# Fitting a minibinder to a Piscirickettsiaceae transglutaminase

The surface in question belongs to a transglutaminase from Piscirickettsiaceae, possibly one domain of it. Strands, helices and loops all contribute, mixing aromatic, aliphatic and charged side chains. The binder is a helical, 79-residue miniprotein.

Target: MAKRILWRPSSPHLSVFSSIQKWLLALIFFVATASYALNQVMLDFSRFYNAVSSEYGEQRGRLAKTWQTTLEQMQGMSDLQKLQEANTFVNKVVYYQSDMSNNRVADHWSSLAETFGKGVGDCEDYAIAKYVTLRLAGVADEHLRLIYVKAFYAGRTQAHMVLGYYATPDAMPLILDNLIGEVKPASQRSDLNPVFSFNSRGLWAGLSKATTSNPMARLSRWQQVVTKLKQEGISL

Starting binder: MTKEEFEAFIEKHKDADEAEFAEAFYAVAPTEADELEELFDNYYDFVKDLLNDDDLTEEEFAKGLGHALVIIEYLQANQ

Modelled complex:
Amino acid sequence: MAKRILWRPSSPHLSVFSSIQKWLLALIFFVATASYALNQVMLDFSRFYNAVSSEYGEQRGRLAKTWQTTLEQMQGMSDLQKLQEANTFVNKVVYYQSDMSNNRVADHWSSLAETFGKGVGDCEDYAIAKYVTLRLAGVADEHLRLIYVKAFYAGRTQAHMVLGYYATPDAMPLILDNLIGEVKPASQRSDLNPVFSFNSRGLWAGLSKATTSNPMARLSRWQQVVTKLKQEGISL
Amino acid sequence: MTKEEFEAFIEKHKDADEAEFAEAFYAVAPTEADELEELFDNYYDFVKDLLNDDDLTEEEFAKGLGHALVIIEYLQANQ
């Protein structure tokens, strides 16, 4: 009895199964990667830079480069840090000007290249610029809402728009405003009374959860902004 | 605008697109501070009613929202 036969685990079935398993894992990875890419908010910065600089000049194009650098730095931040960075950046580089003071049509919301290129906007233009910036920085759409408010300011009520960040659908939102530099919870903004809010997926009454429809998909102003953003290299 | 005048205006123009609504609204919209506060209060009630009306079609709701956006942008421009 000179040698025990050593068991040899390399069978054709194990080799074939291993090869099939590798191809299945590669296919799953490829499908997941392709599906992920198709659902991502996307920035073609070369196109965006050209949209700003060709229409509004090289100084405004340099601002777009600074904005891109800020977006890159934000990728490593928490959502809370991203909120403060976006609020600070947009409030610094945009000067307030109402649409009616420019004889604009009341139904126009500015794209990001228009807002950065002109360097002026109203409260909607500020809020949209912050929304787009945060979406590109990786903040999920479900956390963000544009909020129309009745604001008390200088002894009067006035119409205003802010951006809200909701950690969960029923959470107390954090408010991004062009009137103040600090991001605060809505509970510390008693000067603001919400009327309704919306994002790319839905509409809400005040701060309440969920409407019965998604009217923003049909709102002509929002669709015009989305179309223009896409032409400028921003897919939401 | 009084509440009654505002509600009559909204009903008269309920089927207007945003551009038609804006043209009609700017012809009658108030400019004085106390009238603008009344307009805001009427706007606020209009939006709340719009958001809570379960009987609106999607098209009716979308038109109403477009009209609300015309009014709010007017208020922001004149505050």

All structures and binding outcomes here are computed, not measured. The starting binder is the current lead until a variant outperforms it, and it has no reliable docking position.

## Trial 1: F40->A + L65->V

Problem: These changes shrink hydrophobic residues in binder helices 3 and 4, neither with known contacts. If nothing else differs, does predicted binding stay the same?

Solution: No, it decreases. The variant also docks uncertainly, so contacts cannot say why.

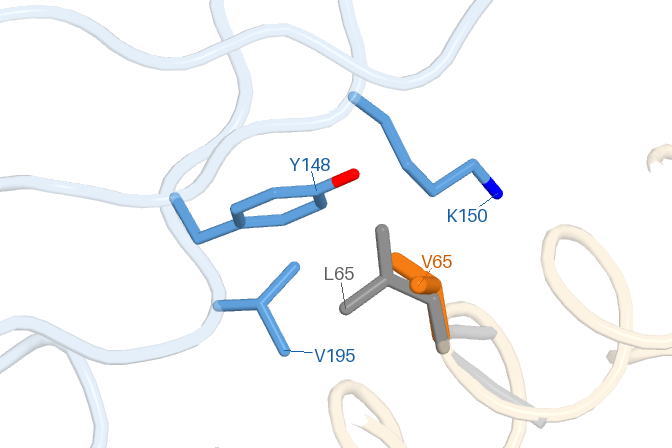
L65->V near target Y148, K150 and V195, with the old binder laid onto the new pose (old side chain gray, new orange, target blue). Only one of the repeated predictions is pictured each time, with dashes for its possible hydrogen bonds; the description keeps to bonds found in a majority of the models.

## Trial 2: E18->R + E73->Q

Problem: One acid turns basic in helix 2, another neutral in helix 4. Is binding predicted to strengthen or weaken?

Solution: To weaken, with no trustworthy pose to interpret.

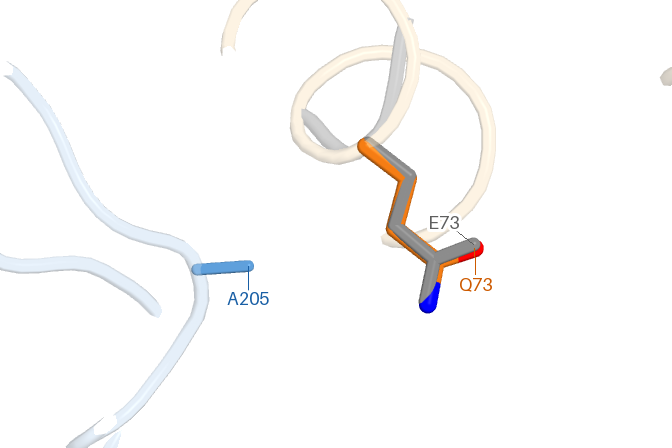
E73->Q near target A205, with the old binder laid onto the new pose.

## Trial 3: Y26->P + E37->Q

Problem: Proline enters helix 2, and helix 3 loses a charge. True or false: this costs predicted binding.

Solution: True. Proline may disturb the helix, but the changes are untested separately and docking stays uncertain.

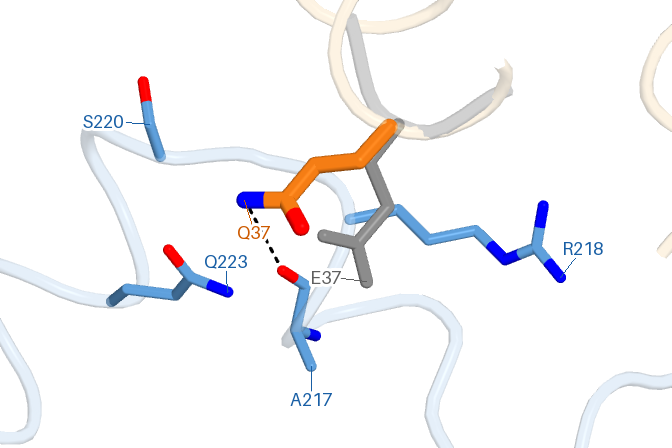
E37->Q near target A217, R218 and S220, with the old binder laid onto the new pose.

## Trial 4: A33->V + G66->L

Problem: Small residues in helices 3 and 4 grow. Is the predicted effect helpful, harmful or neutral?

Solution: Harmful, again without dependable contacts to explain it.

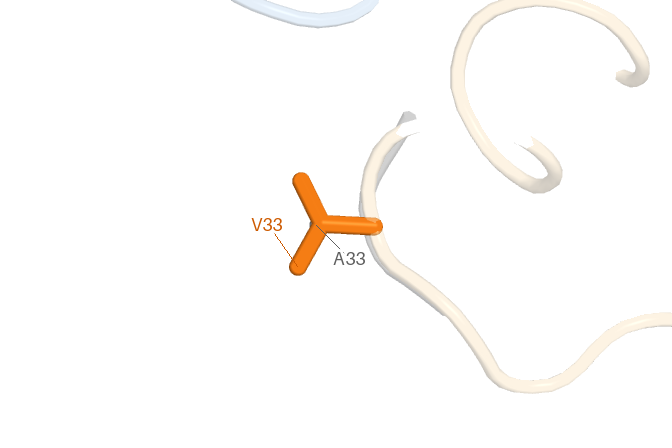
A33->V, with the old binder laid onto the new pose and no target residue close enough to draw.

## Trial 5: A77->E

Problem: Helix 4 gains an acid. Would adopting this variant improve predicted binding?

Solution: No, it is a lateral move. The pose remains unresolved, and the starting binder stays.

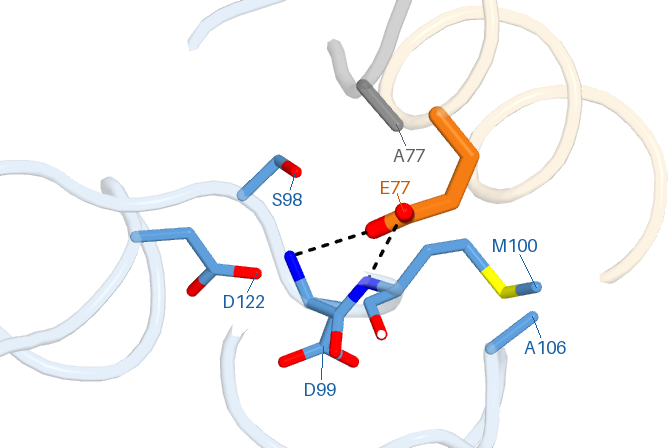
A77->E near target S98, D99 and M100.

## Trial 6: E58->D + I72->F

Problem: In helix 4, still without known partners, an acid shortens and an isoleucine becomes aromatic. Does predicted binding stay the same?

Solution: No, it increases, and this becomes the current lead. A credible pose emerges: F72 rests against target E124, Y148, A159 and H160, while D58 grazes S213 and R218. The broad ring plausibly anchors the helix, though neither change is isolated.

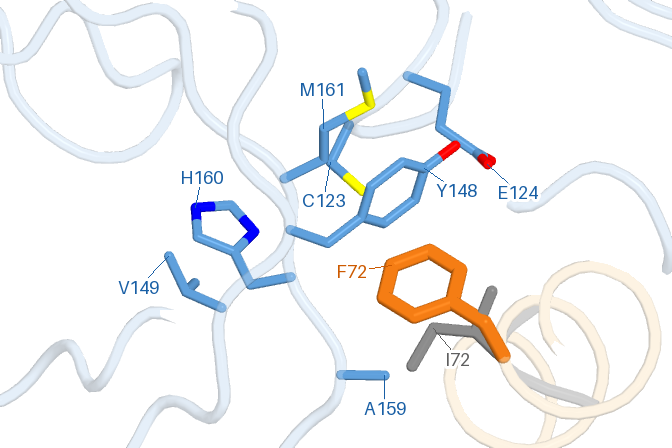
I72->F among target E124, Y148, A159 and H160.

## Trial 7: E59->Y + L65->W

Problem: Binder E59 brushes target R218, and L65 lies against F196 and L219. Do these aromatics strengthen or weaken predicted binding?

Solution: They weaken it sharply, and docking becomes unreliable again. Tryptophan may be too bulky here, although the tyrosine could share responsibility.

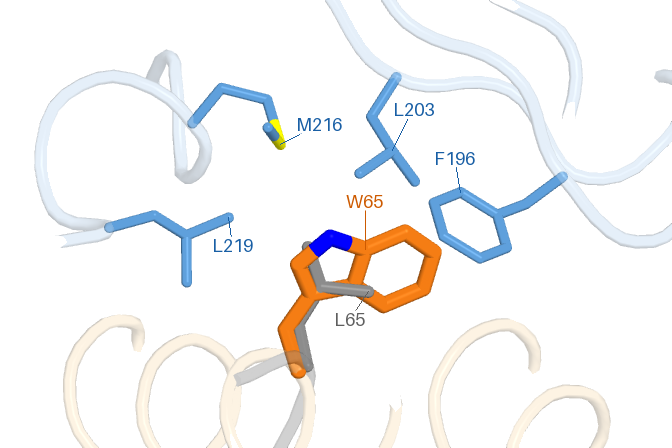
L65->W near target F196, L203 and L219, with the variant laid onto the earlier pose.

## Trial 8: E73->K + A77->E

Problem: Binder E73 hydrogen-bonds to target W109 and pairs with R221, but sits near the like-charged E124. A77 has no steady partner. True or false: these changes cost predicted binding.

Solution: False; binding gains, and both carry forward. K73 forms salt bridges with target D99, D107, D122 and E124, while E77 just reaches D99 and M100. Turning repulsion into attraction at this acidic cluster is the likely reason. A77->E alone was neutral, but in a binder lacking a settled pose.

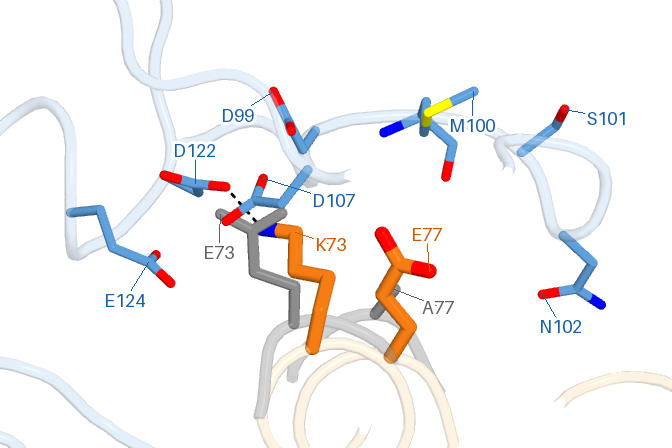
E73->K + A77->E near target D99, M100, D107, D122 and E124.

## Trial 9: F61->M + L65->F

Problem: Binder F61 contacts target L203, and L65 contacts F196 and L219. Is this pair predicted to help, hurt or be neutral?

Solution: It hurts badly. M61 meets target P215 instead, F65 meets F196, L203 and M216, and binder L51 leaves F196. A ring at 65 may crowd its neighbours, though its effect is again not isolated.

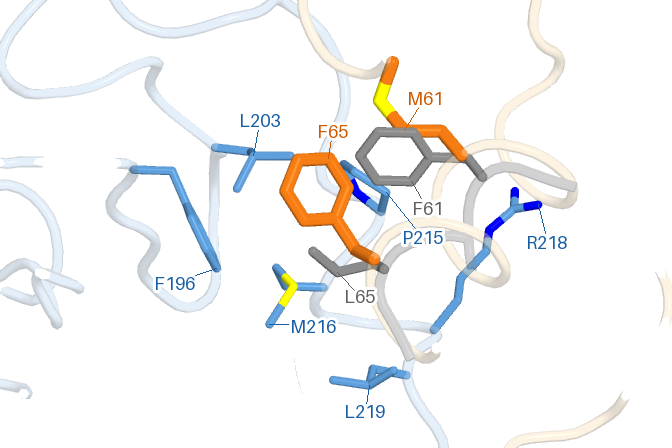
F61->M + L65->F near target F196, L203, P215 and L219.

## Trial 10: Y43->T

Problem: Binder Y43, in helix 3, leans on target V195. Would threonine improve predicted binding?

Solution: Yes, and it joins the current lead. T43 has no steady target contact, but binder D58 now touches A217, L56's backbone hydrogen-bonds to R218, and Q76 replaces Q79 in bonding to A159's backbone. Removing bulk perhaps lets the binder settle better, despite some lost packing.

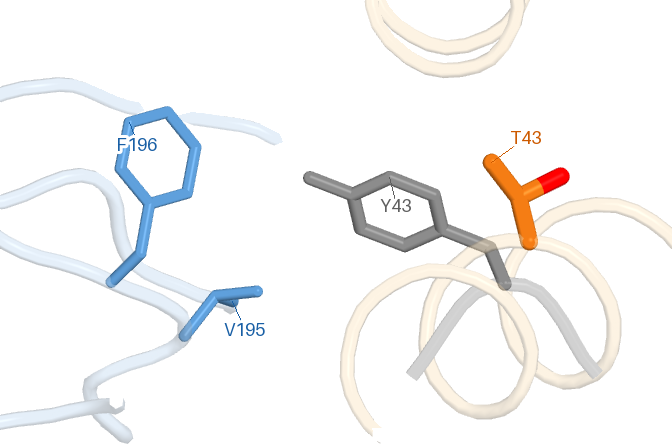
Y43->T beside target V195 and F196.

## Trial 11: Y44->A

Problem: Neighbouring Y44 also touches target V195. With alanine there, does predicted binding stay the same?

Solution: No, it increases, giving a new current lead. A44 keeps the contact, binder F40 now reaches V195 too, and Q76 hydrogen-bonds to target Y148. A small side chain seems to let helix 3 approach the strands.

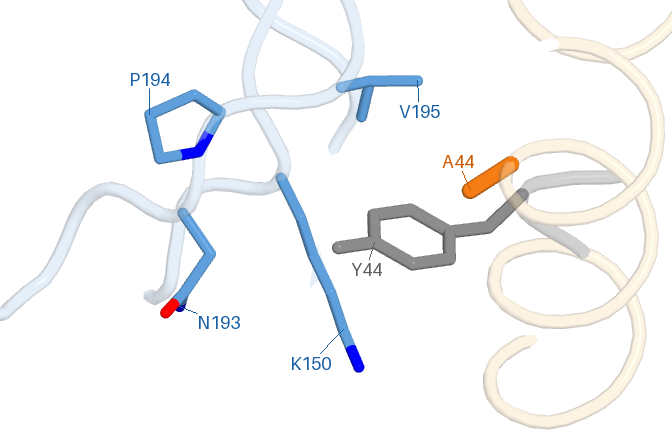
Y44->A near target K150, P194 and V195.

## Trial 12: F40->Q + F72->V

Problem: Binder F40 covers target K150, T157, A159 and V195; F72 covers Y148, A159 and V195. Do these changes strengthen or weaken predicted binding?

Solution: They weaken it greatly. Q40 hydrogen-bonds to Y148 and touches K150, and V72 meets Y148 and F196. The pose shifts, pulling binder A44 and V47 off V195 and breaking E37's salt bridge to K150. The lost hydrophobic cover probably outweighs the new bond.

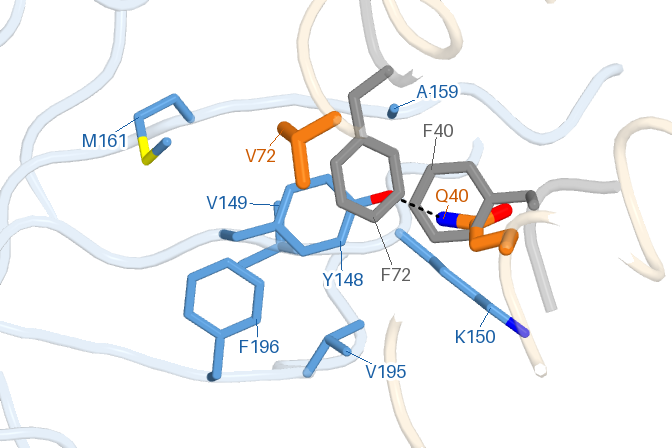
F40->Q + F72->V near target Y148, K150, V195 and F196.

## Trial 13: D58->L

Problem: Binder D58 touches target A217 and forms a salt bridge with R218. True or false: leucine costs predicted binding.

Solution: True, and heavily. L58 contacts P215 and R218 but cannot pair with the charge, and binder L56 loses its backbone bond to R218. The acid likely holds that arginine in place.

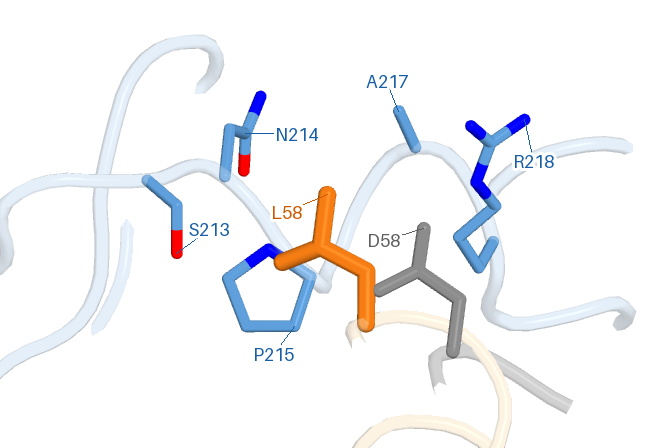
D58->L near target P215, A217 and R218.

## Trial 14: L51->Y + E77->N

Problem: Binder L51 nestles against target L203, W204 and A205; E77 hydrogen-bonds to S98 and touches M100. Is the predicted effect helpful, harmful or neutral?

Solution: Harmful. Y51 reaches A205, T211 and K209's backbone, leaving L203 and W204, while N77 keeps only M100. Either the lost packing or the lost S98 bond could be responsible.

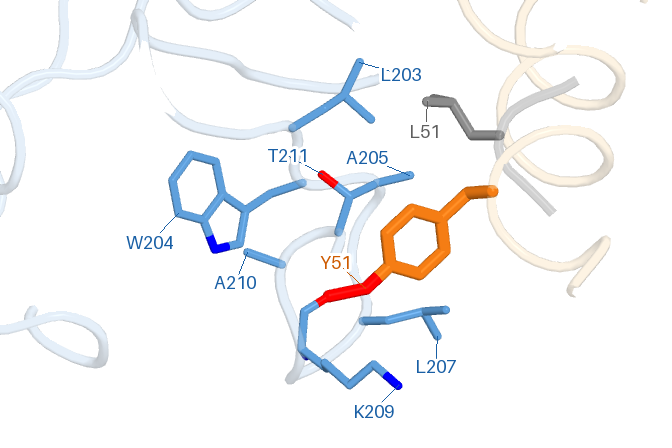
L51->Y near target L203, W204, A205, K209 and T211.

## Trial 15: F40->V + F72->V

Problem: The two binder rings sharing target A159 and V195 both become valine. Would this improve predicted binding?

Solution: No, it is a major setback. V40 touches K150, T157 and Q158, and V72 only Y148. The pose shifts, and binder E37 trades target K150 for R156. Hydrophobic character apparently needs enough size behind it.

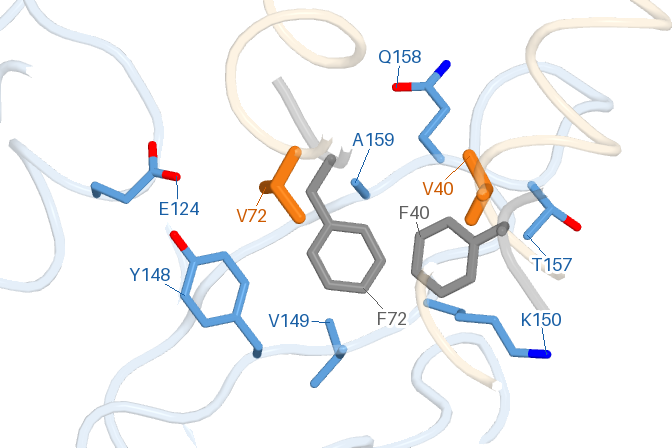
F40->V + F72->V near target Y148, K150, T157 and Q158.

## Trial 16: F61->H

Problem: Binder F61 lies against target L203 and R218. With histidine there, does predicted binding stay the same?

Solution: Yes, roughly, so the current lead stays. H61 touches and hydrogen-bonds to R218, perhaps offsetting the loss of L203 packing and of L56's backbone bond.

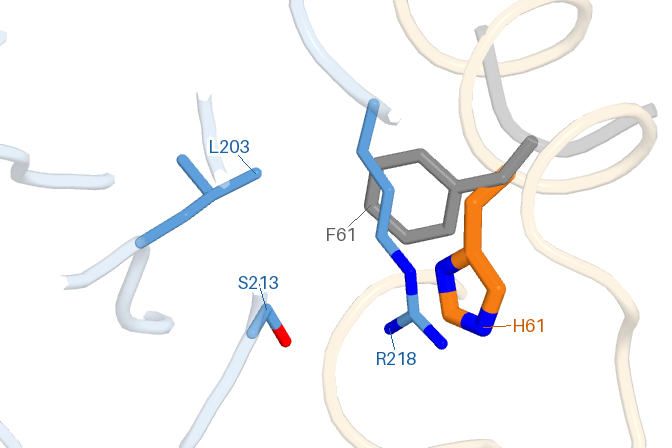
F61->H near target L203, S213 and R218.

## What this target wants

The best design comes from trial 11 and carries Y43->T + Y44->A + E58->D + I72->F + E73->K + A77->E. It docks confidently and is predicted to bind far better than the start.

Final binder: MTKEEFEAFIEKHKDADEAEFAEAFYAVAPTEADELEELFDNTADFVKDLLNDDDLTDEEFAKGLGHALVIFKYLQENQ

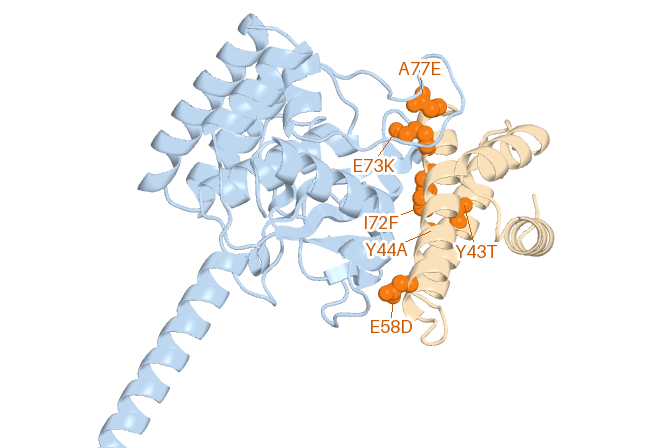
The final complex, target pale blue and binder pale orange, with changed side chains as orange spheres.

The predictions favor a hydrophobic centre built from helices 3 and 4. Binder F40 and F72, tested for replacement only together, share target A159 and V195. Leucines at 51, 65 and 69 cover target L203, L219 and F196 respectively, and position 61 accepts phenylalanine or histidine. Small residues suit 43 and 44.

Around that centre, they favor matched charges: an acid at 58 for target R218, and lysine at 73 for D107, D122 and E124. The final model also pairs binder E37 and D41 with target K150, and E18 with R221, while Q76 and E77 add hydrogen bonds.

They disfavor tyrosines at 43 and 44, leucine at 58, and shrinking both central rings. Aromatics at 51 or 65 also look risky, though each was tried only alongside another change.